Side-chain changes in a minibinder against an Actinomycetes tetrapyrrole methylase

The target is a tetrapyrrole (corrin/porphyrin) methylase family protein from Actinomycetes.

Target sequence: MTTALAVSGLPVDRFCFEGFVPRKQGARSRWLSELVAEPRTCVFFESPRRLAETLADAVQVLGPERRVAVCRELTKTHEEVLRGTLRELAAWAESNEVLGEITVVLDGGRPAVPEIETLVARVEELMDDGMGLREACATAIGESGATLSRRDLYDAVVKARD

Starting binder: GRYEMRLNRREARRYLRELRRELRRLERAGGGEDIEDLAAFLRAFIRFMKLLIRNMPPDRIVEITIVFRRH

Computed backbone of the complex, before any changes:
């Protein structure tokens, strides 16, 4: 059903408005943990003074490659938007004087890339249902979002069947 | 709790005007800590809505979930 809606071309962006970042590091880390696999874009606010600390925690909890934007409202009529990975923006926040009111827009999370053994098991399951090996490999990769090449998975399946 | 809405750009602009109106009412009322907390939240949400509308193509539909987490 969700895939059919995406294929139908309806342009729907989904956002979670999370509010203000918790002040205490323990609560902040727990809150960040809830965002790891959240597929929707999350929006939250932070003070300029705490931004570097929060982004550093986010790198640790969410990973350095998660994409993010930092919007600074410097005056009512002047806003700046910086976009990049958590690693890039955390480094920026450590190296720069952060000013203004801060809105953070965090890209949605993705499921962890499955281990190759999990992908092999999925391929075998699809083949048990009647799918050909090459098609099963393509399907398993597509379902998971894995960056593993079809050839590498194909070879792994062949090897596992020895 | 959660509150959900779906908006196109025209509807988002209308909603932004309503939010600004409510903020002005809260600021005129002034007063206690609860009113200031609500005003601060509303100012933050208005900033988000402005960013959203600026980056939103005319035919885009957005689905916004407002999340109230216990901290």
């Amino acid at each position: 059903m969700t895939t059919a809606l995406a294929v139908s071309g309806l342009p729907v962006d989904r956002f979670c408005f999370e509010g203000f970042v918790p002040r205490k590091q323990g609560a902040r880390s727990r809150w960040l943990s809830e965002l790891v696999a959240e597929p929707r874009t999350c929006v939250f606010f932070e003070s300029p003074r705490r931004l570097a600390e929060t982004l550093a925690d986010a790198v640790q909890v969410l990973g350095p490659e998660r994409r993010v934007a930092v919007c600074r409202e410097l005056t009512k009529t002047h806003e700046e938007v910086l976009r990049g990975t958590l690693r890039e923006l955390a480094a920026w926040a450590e190296s720069n004087e952060v000013l203004g009111e801060i809105t953070v827009v965090l890209d949605g999370g993705r499921p962890a890339v499955p281990e190759i053994e999990t992908l092999v098991a999925r391929v075998e399951e699809l083949m048990d249902d009647g799918m050909g090996l090459r098609e099963a490999c393509a399907t398993a990769i597509g379902e998971s979002g894995a960056t593993l090449s079809r050839r590498d998975l194909y070879d792994a399946v062949v090897k596992a069947r020895d | 709790g959660r509150y959900e809405m779906r908006l196109n750009r025209r509807e988002a602009r209308r909603y932004l005007r309503e939010l600004r109106r409510e903020l002005r009412r809260l600021e005129r009322a002034g007063g206690g800590e609860d009113i200031e907390d609500l005003a601060a939240f509303l100012r933050a949400f208005i900033r988000f809505m402005k960013l959203l509308i600026r980056n939103m193509p005319p035919d885009r539909i957005v689905e916004i979930t407002i999340v109230f987490r216990r901290h």

All structures and binding outcomes here are a model's in silico predictions, not measurements.

The first variant changes the binder with E33P, R47K and I64V, and it ranks about level with the start. On the binder's second helix, R47 forms salt bridges with target E73 and E101. Lysine keeps the charge and the E101 bridge, gives up E73 and rests against target F45. Binder position 33 has no stable contact either way, and position 64 only grazes target F15. The start remains the best design so far.

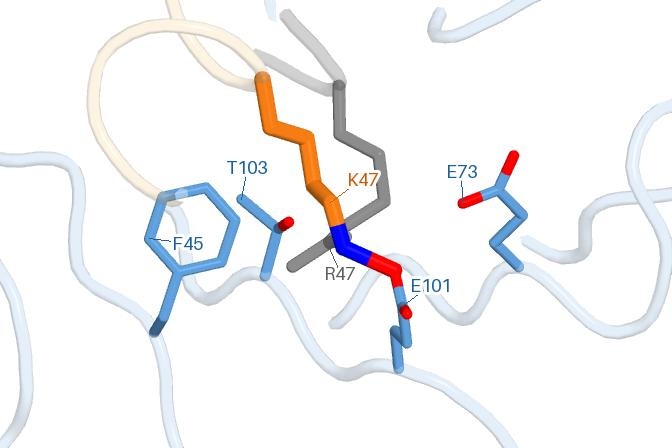
R47K is shown near target F45, E73, E101 and T103, with the old side chain gray, the new one orange and the target's residues blue. Throughout, dashed lines are the polar contacts of just the one model drawn; some don't hold up in repeat predictions, and the text doesn't count them.

With A44K, F45Q and L51E, the binder scores far below the start. In the original helix, A44 lies against target F45 and the binder's own F45 against target F17, while L51 has no lasting partner. Putting polar groups beside those rings may be costly, but the variant cannot be placed reliably on the target, so the cause is uncertain.

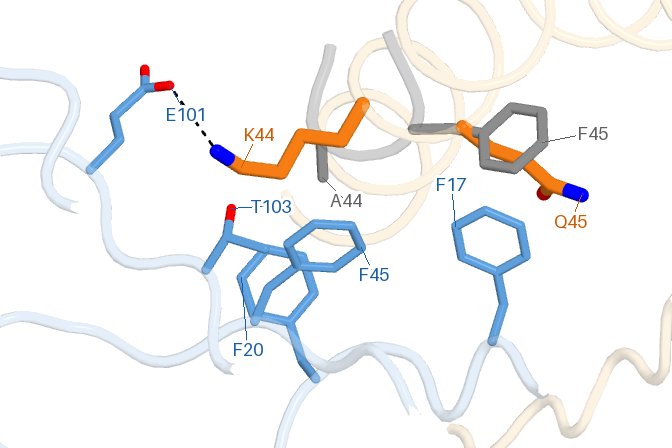
Binder changes A44K and F45Q appear with target F17, F20, F45 and E101.

Combining F48Y, V62L and I66V is expected to hurt. Binder F48 nestles among target F15, F17 and V43, while V62 and I66, on the binder's second strand, touch target F15 and F17 respectively. There is no dependable model of the new complex. One possibility is that tyrosine's hydroxyl is poorly accommodated in such a greasy site.

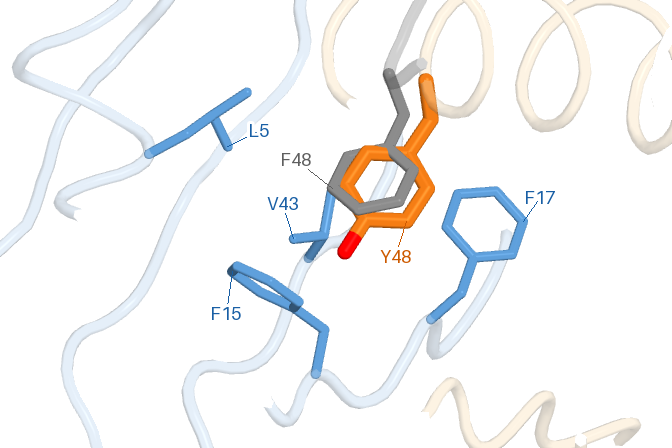
F48Y is drawn among target L5, F15, F17 and V43.

The variant carrying F48M, L51M and R69M ranks far lower than the start. It removes both the aromatic ring at binder position 48 and the loop arginine that pairs with target E18 and E34. Methionine offers neither a flat face nor a charge, so either loss could matter, though the new contacts are unresolved.

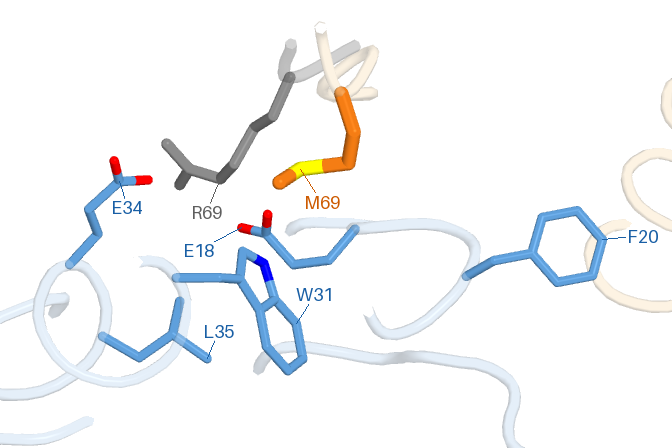
R69M is shown beside target E18, W31 and E34.

Next come R6F, R60L and R69Q, which together score below the start. Binder R6 only brushes target V12, but R60 forms a salt bridge with target D13, and R69 does so with target E18 and E34. Neutral replacements cannot keep those charge pairs, which may contribute. Where this variant would sit is unclear.

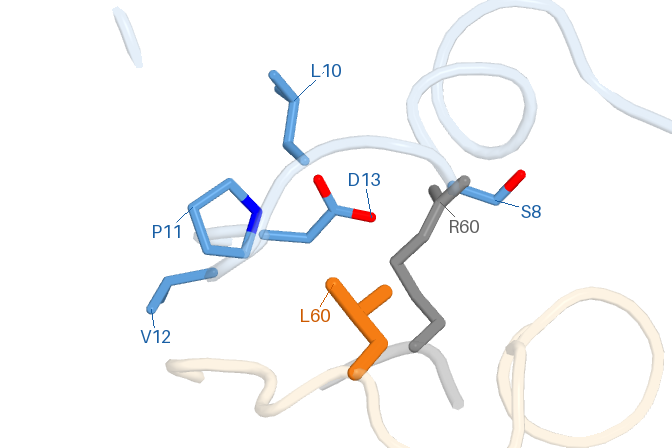
R60L appears next to target L10, P11, V12 and D13.

A44I, R54K and V62R are also expected to hurt. Isoleucine adds a branched side chain beside target F45, lysine shortens the partner of target E79, and arginine puts a charge where valine meets target F15. Without a trustworthy structure, none can be singled out.

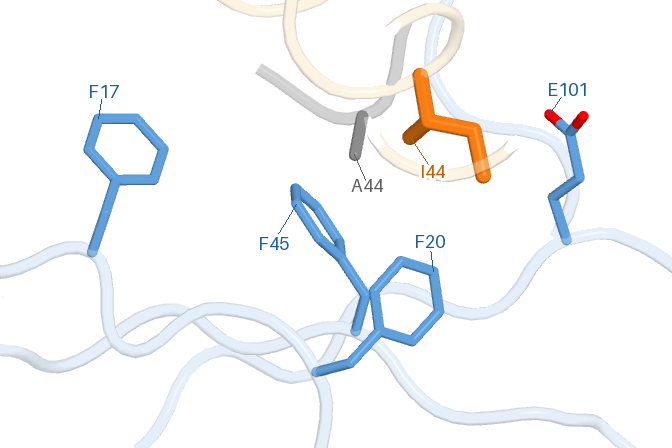
A44I is drawn with target F17, F20, F45 and E101.

A variant with A44K, L51P and N55R scores about the same as the start and is not kept. Binder K44 lies along target F20 and F45 and pairs with target E101, using both its hydrocarbon stem and its charged tip. Binder positions 51 and 55 remain without stable partners. The binder shifts, bringing M49 onto target F17 and V62 onto target D13, while R54 and R60 lose their salt bridges. Lysine at 44 is thus tolerable in at least one setting.

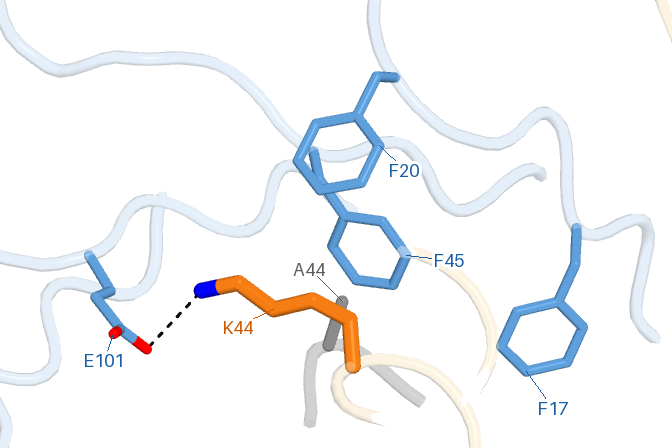
A44K is shown near target F17, F20, F45 and E101.

L51V, L52V and R60K leave the ranking essentially unchanged. Binder V51 picks up target M1, T2 and L5, while the shortened residue 52 loses target F15. K60 retains the bridge to target D13 and adds a hydrogen bond to the backbone of target L10, but binder R54 lets go of target E79. Gains and losses appear to cancel, and the start stays in place.

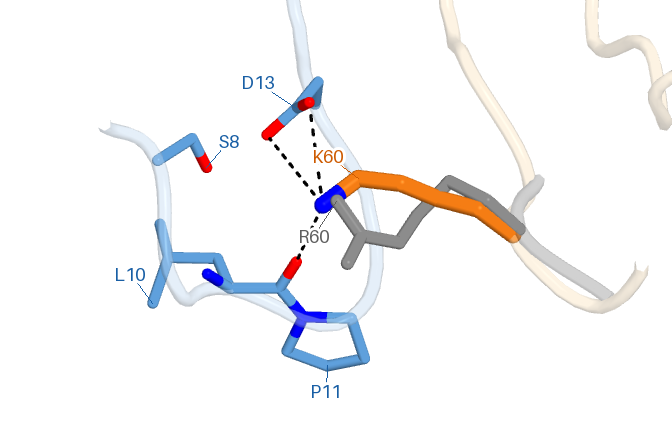
R60K appears with target S8, L10, P11 and D13, with the old binder overlaid on the new pose.

Changing the start by R2M, A44L and E63G makes it rank lower. R2M removes a positive charge close to target R40, which ought to be welcome, and A44L adds bulk beside target F45. Binder E63, however, pairs with target R14 and makes backbone hydrogen bonds to target D13 and F15. Glycine drops the charge and may loosen that strand pairing, although no reliable complex is available to confirm it.

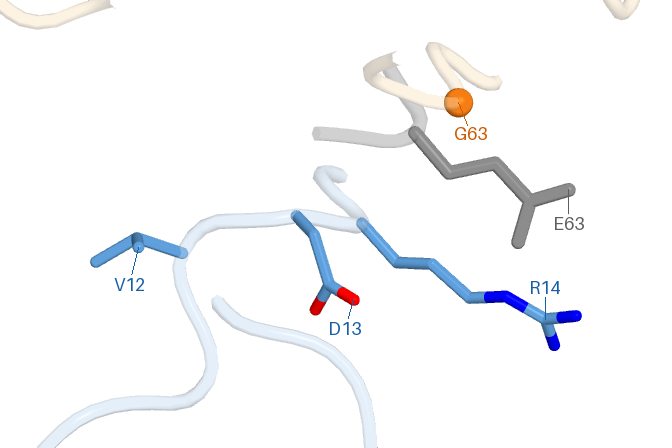
E63G is drawn alongside target V12, D13 and R14.

The set F41Y, R47K and I66L scores above the start. Binder Y41 keeps the contact with target F17 and extends to target G19, and L66 meets target F17 as isoleucine does. K47 again exchanges target E73 for target F45 while holding E101, and binder R69 gains target W31. Since R47K also appears in a neutral variant, the other two changes are likelier contributors, but neither is isolated. All three carry forward in the best design so far.

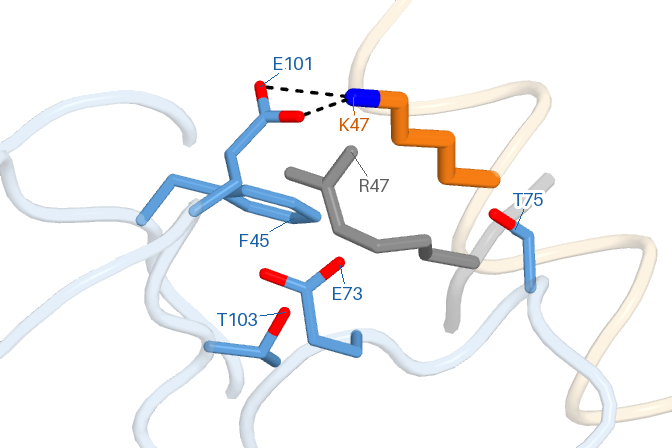
R47K is shown with target F45, E73, T75 and E101.

Adding F45W, N55A and R60Q to that design is expected to hurt. Despite its size, tryptophan makes only glancing contact with target F17, suggesting a poor fit. Binder Q60 loses the salt bridge to target D13, position 55 is peripheral before and after, and R69 no longer lies against target E34. These effects cannot be separated, and the changes are dropped.

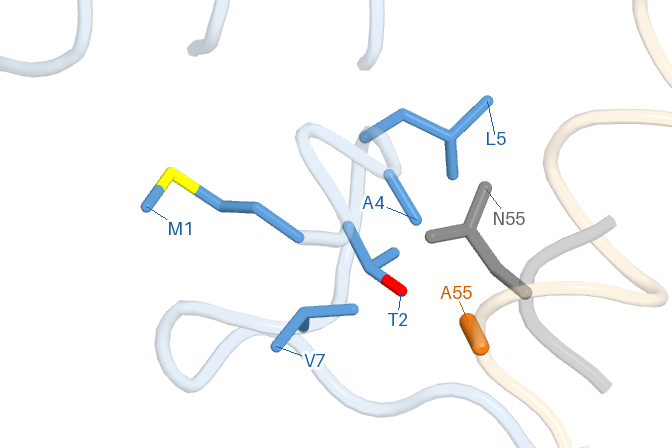
N55A appears near target M1, T2, A4 and L5.

With R60M, V67T and R69L, the binder ranks lower than the best design so far. T67 keeps its strand pairing and adds hydrogen bonds to target E18 and the backbone of target F17. However, M60 cannot pair with target D13, and L69 loses target E18, W31 and E34. Binder R70 takes over the E34 bridge, but the gains apparently fall short of the losses.

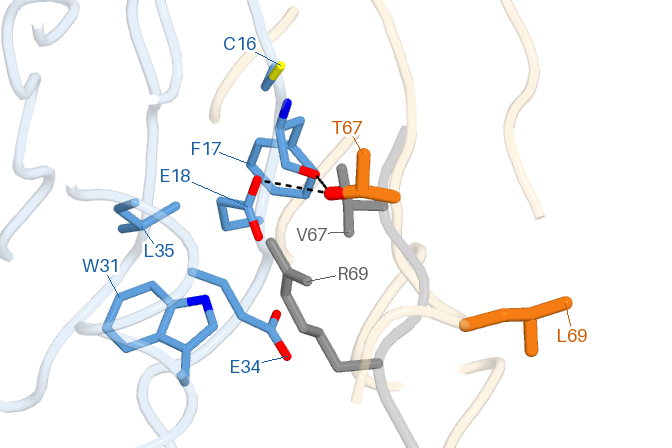
V67T and R69L are drawn with target F17, E18, W31 and E34.

A40S, F45Y and F48T score far below the best design so far. Binder position 40 only skims target F20, whereas both phenylalanines press on target F17. Threonine is probably too small and polar to span target F15, F17 and V43 as F48 does, and tyrosine brings another hydroxyl to the same patch. The resulting arrangement is too uncertain to read.

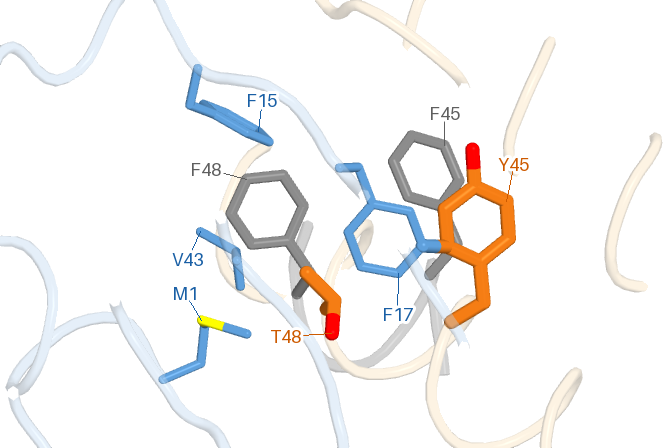
Binder changes F48T and F45Y are shown with target M1, F15, F17 and V43.

Together, F45V, F48M and R69W are expected to hurt badly. Two binder rings over target F17 disappear, along with the charge that pairs with target E18 and E34, and no credible placement emerges. This echoes the earlier variant that combines F48M with a neutral residue at 69.

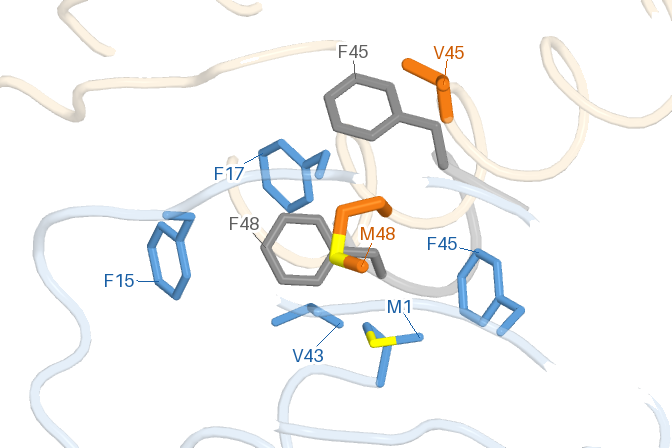
Binder changes F48M and F45V appear among target F15, F17, V43 and F45.

The variant with Y41F, F48Y and R69K ranks far lower than the best design so far. Y41F simply restores the starting residue beside target F17, and R69K keeps a positive charge for target E18 and E34. Suspicion falls on F48Y, since every variant altering that position fares poorly, but it is never changed alone and this complex is not reliably modelled.

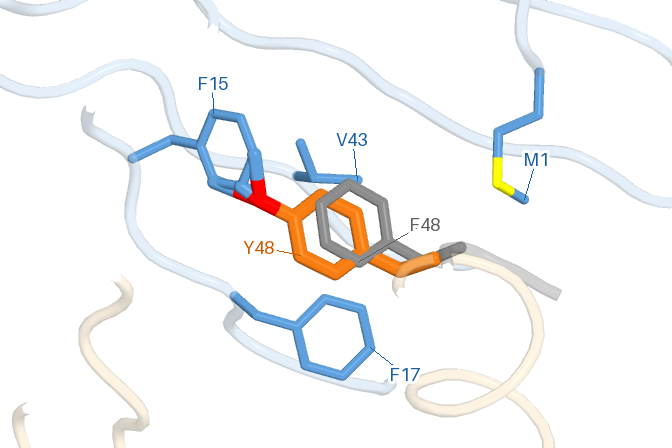
F48Y is drawn beside target M1, F15, F17 and V43.

Introducing P57R, R60Q and T65V is expected to help. Binder V65 keeps the backbone hydrogen bonds to target F15 and F17 and the contact with C16. It rests against target R40 where threonine makes a hydrogen bond, and that arginine now pairs with binder E63. In the loop, Q60 trades its salt bridge for hydrogen bonds to target D13 and the backbone of target V12, while R57 lightly touches D13. A charge at 60 is evidently dispensable here. This becomes the best design so far.

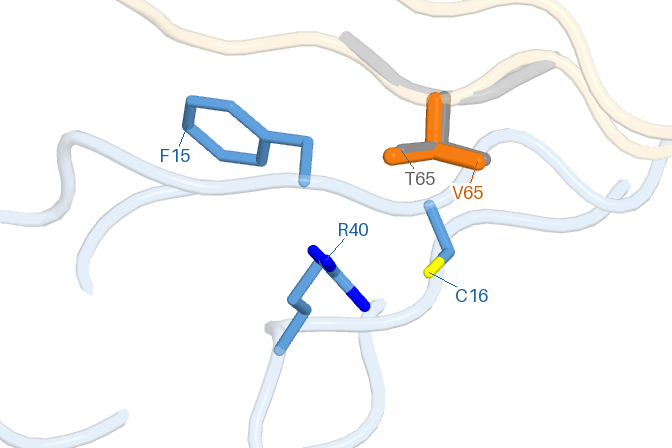
T65V is shown with target F15, C16 and R40.

On that background, Y3I, A44G and F45A rank higher. Binder A45 still reaches target F17, so a ring is not required there. G44 only brushes target F20 and F45, which alanine contacts more fully, and position 3 stays out of the interface. Binder I64 replaces V62 against target F15, and R69 loses its bridge to target E34. Smaller residues may let the helix settle better, but the contacts do not clearly explain the gain. All three changes are kept.

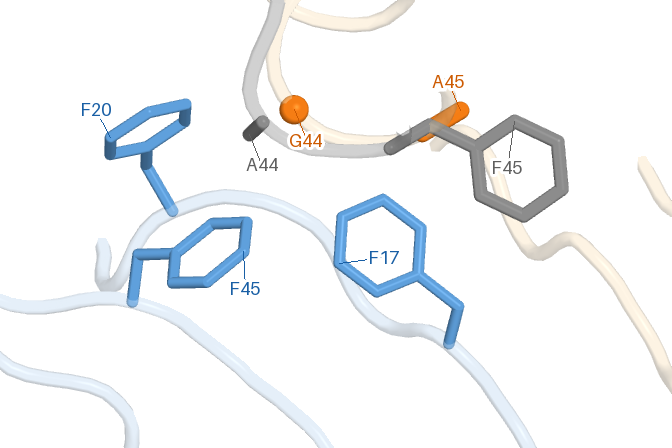
Binder changes A44G and F45A appear with target F17, F20 and F45.

M5R, A40H and I64V then score above the best design so far. Histidine lays its ring against target F20, which alanine hardly reaches, a plausible source of the gain. Binder R5 has no stable partner, and V64 eases off target F15. Elsewhere, binder R2 pairs with target E38, R69 regains target E34 but leaves W31, and R57 loses a bridge to target D13. The three changes carry forward together.

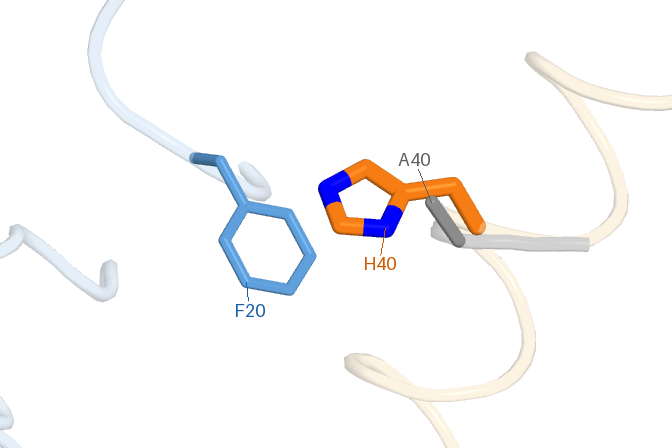
A40H is drawn next to target F20.

E4I, D34A and L51Q rank about even with that design and are not adopted. Binder Q51 gives up leucine's contact with target L5 and only grazes target T2 and T103, while I4 and A34 make no lasting contact. Binder K47 gains a bridge to target E73 as R54 loses its bridge to target E79, seemingly an even trade.

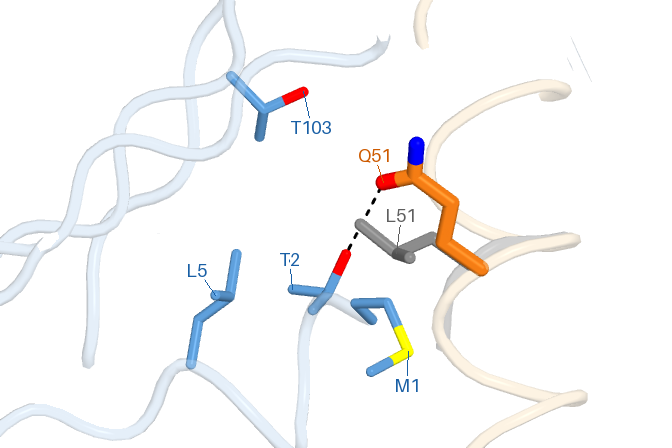
L51Q is shown near target M1, T2, L5 and T103.

The best design overall carries Y3I, M5R, A40H, F41Y, A44G, F45A, R47K, P57R, R60Q, I64V, T65V and I66L. It ranks far higher than the start, and its interface is predicted with confidence.

Final binder: GRIERRLNRREARRYLRELRRELRRLERAGGGEDIEDLAHYLRGAIKFMKLLIRNMRPDQIVEVVLVFRRH

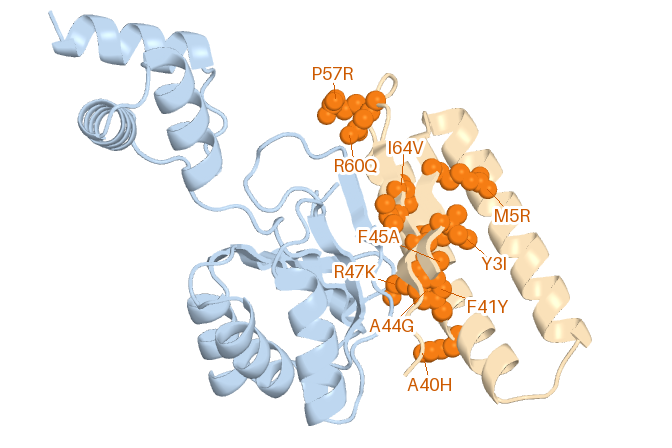
The whole final complex shows the target in pale blue and the binder in pale orange, with side chains that differ from the start as orange spheres.

The predictions favor a binder that pairs a strand with the target and covers the neighbouring hydrophobic patch with a helix. Binder positions 63, 65 and 67 make backbone hydrogen bonds to target D13, F15 and F17. Valine, a good strand former, suits 65 and 67, and glutamate at 63 can pair with target R14 or R40.

On the helix, the clearest preference is phenylalanine at 48, against target F15, F17 and V43. Around it, binder Y41, A45 and the strand's L66 cover target F17, with Y41 also hydrogen bonding to its backbone. Leucines at 51 and 52 meet target L5, and H40 meets target F20. Small residues work at 44 and 45.

At the edges, the favored design matches charges: binder K47 with target E101, R54 with target E79, R2 with target E38, and R69 with target E18 and E34. Position 60 accepts arginine, lysine or glutamine, all able to donate hydrogen bonds near target D13. Because the changes come in groups, individual blame is an inference, but the predictions argue against replacing binder F48 or R69, enlarging the ring at 45, or putting glycine at 63 or a purely hydrophobic residue at 60.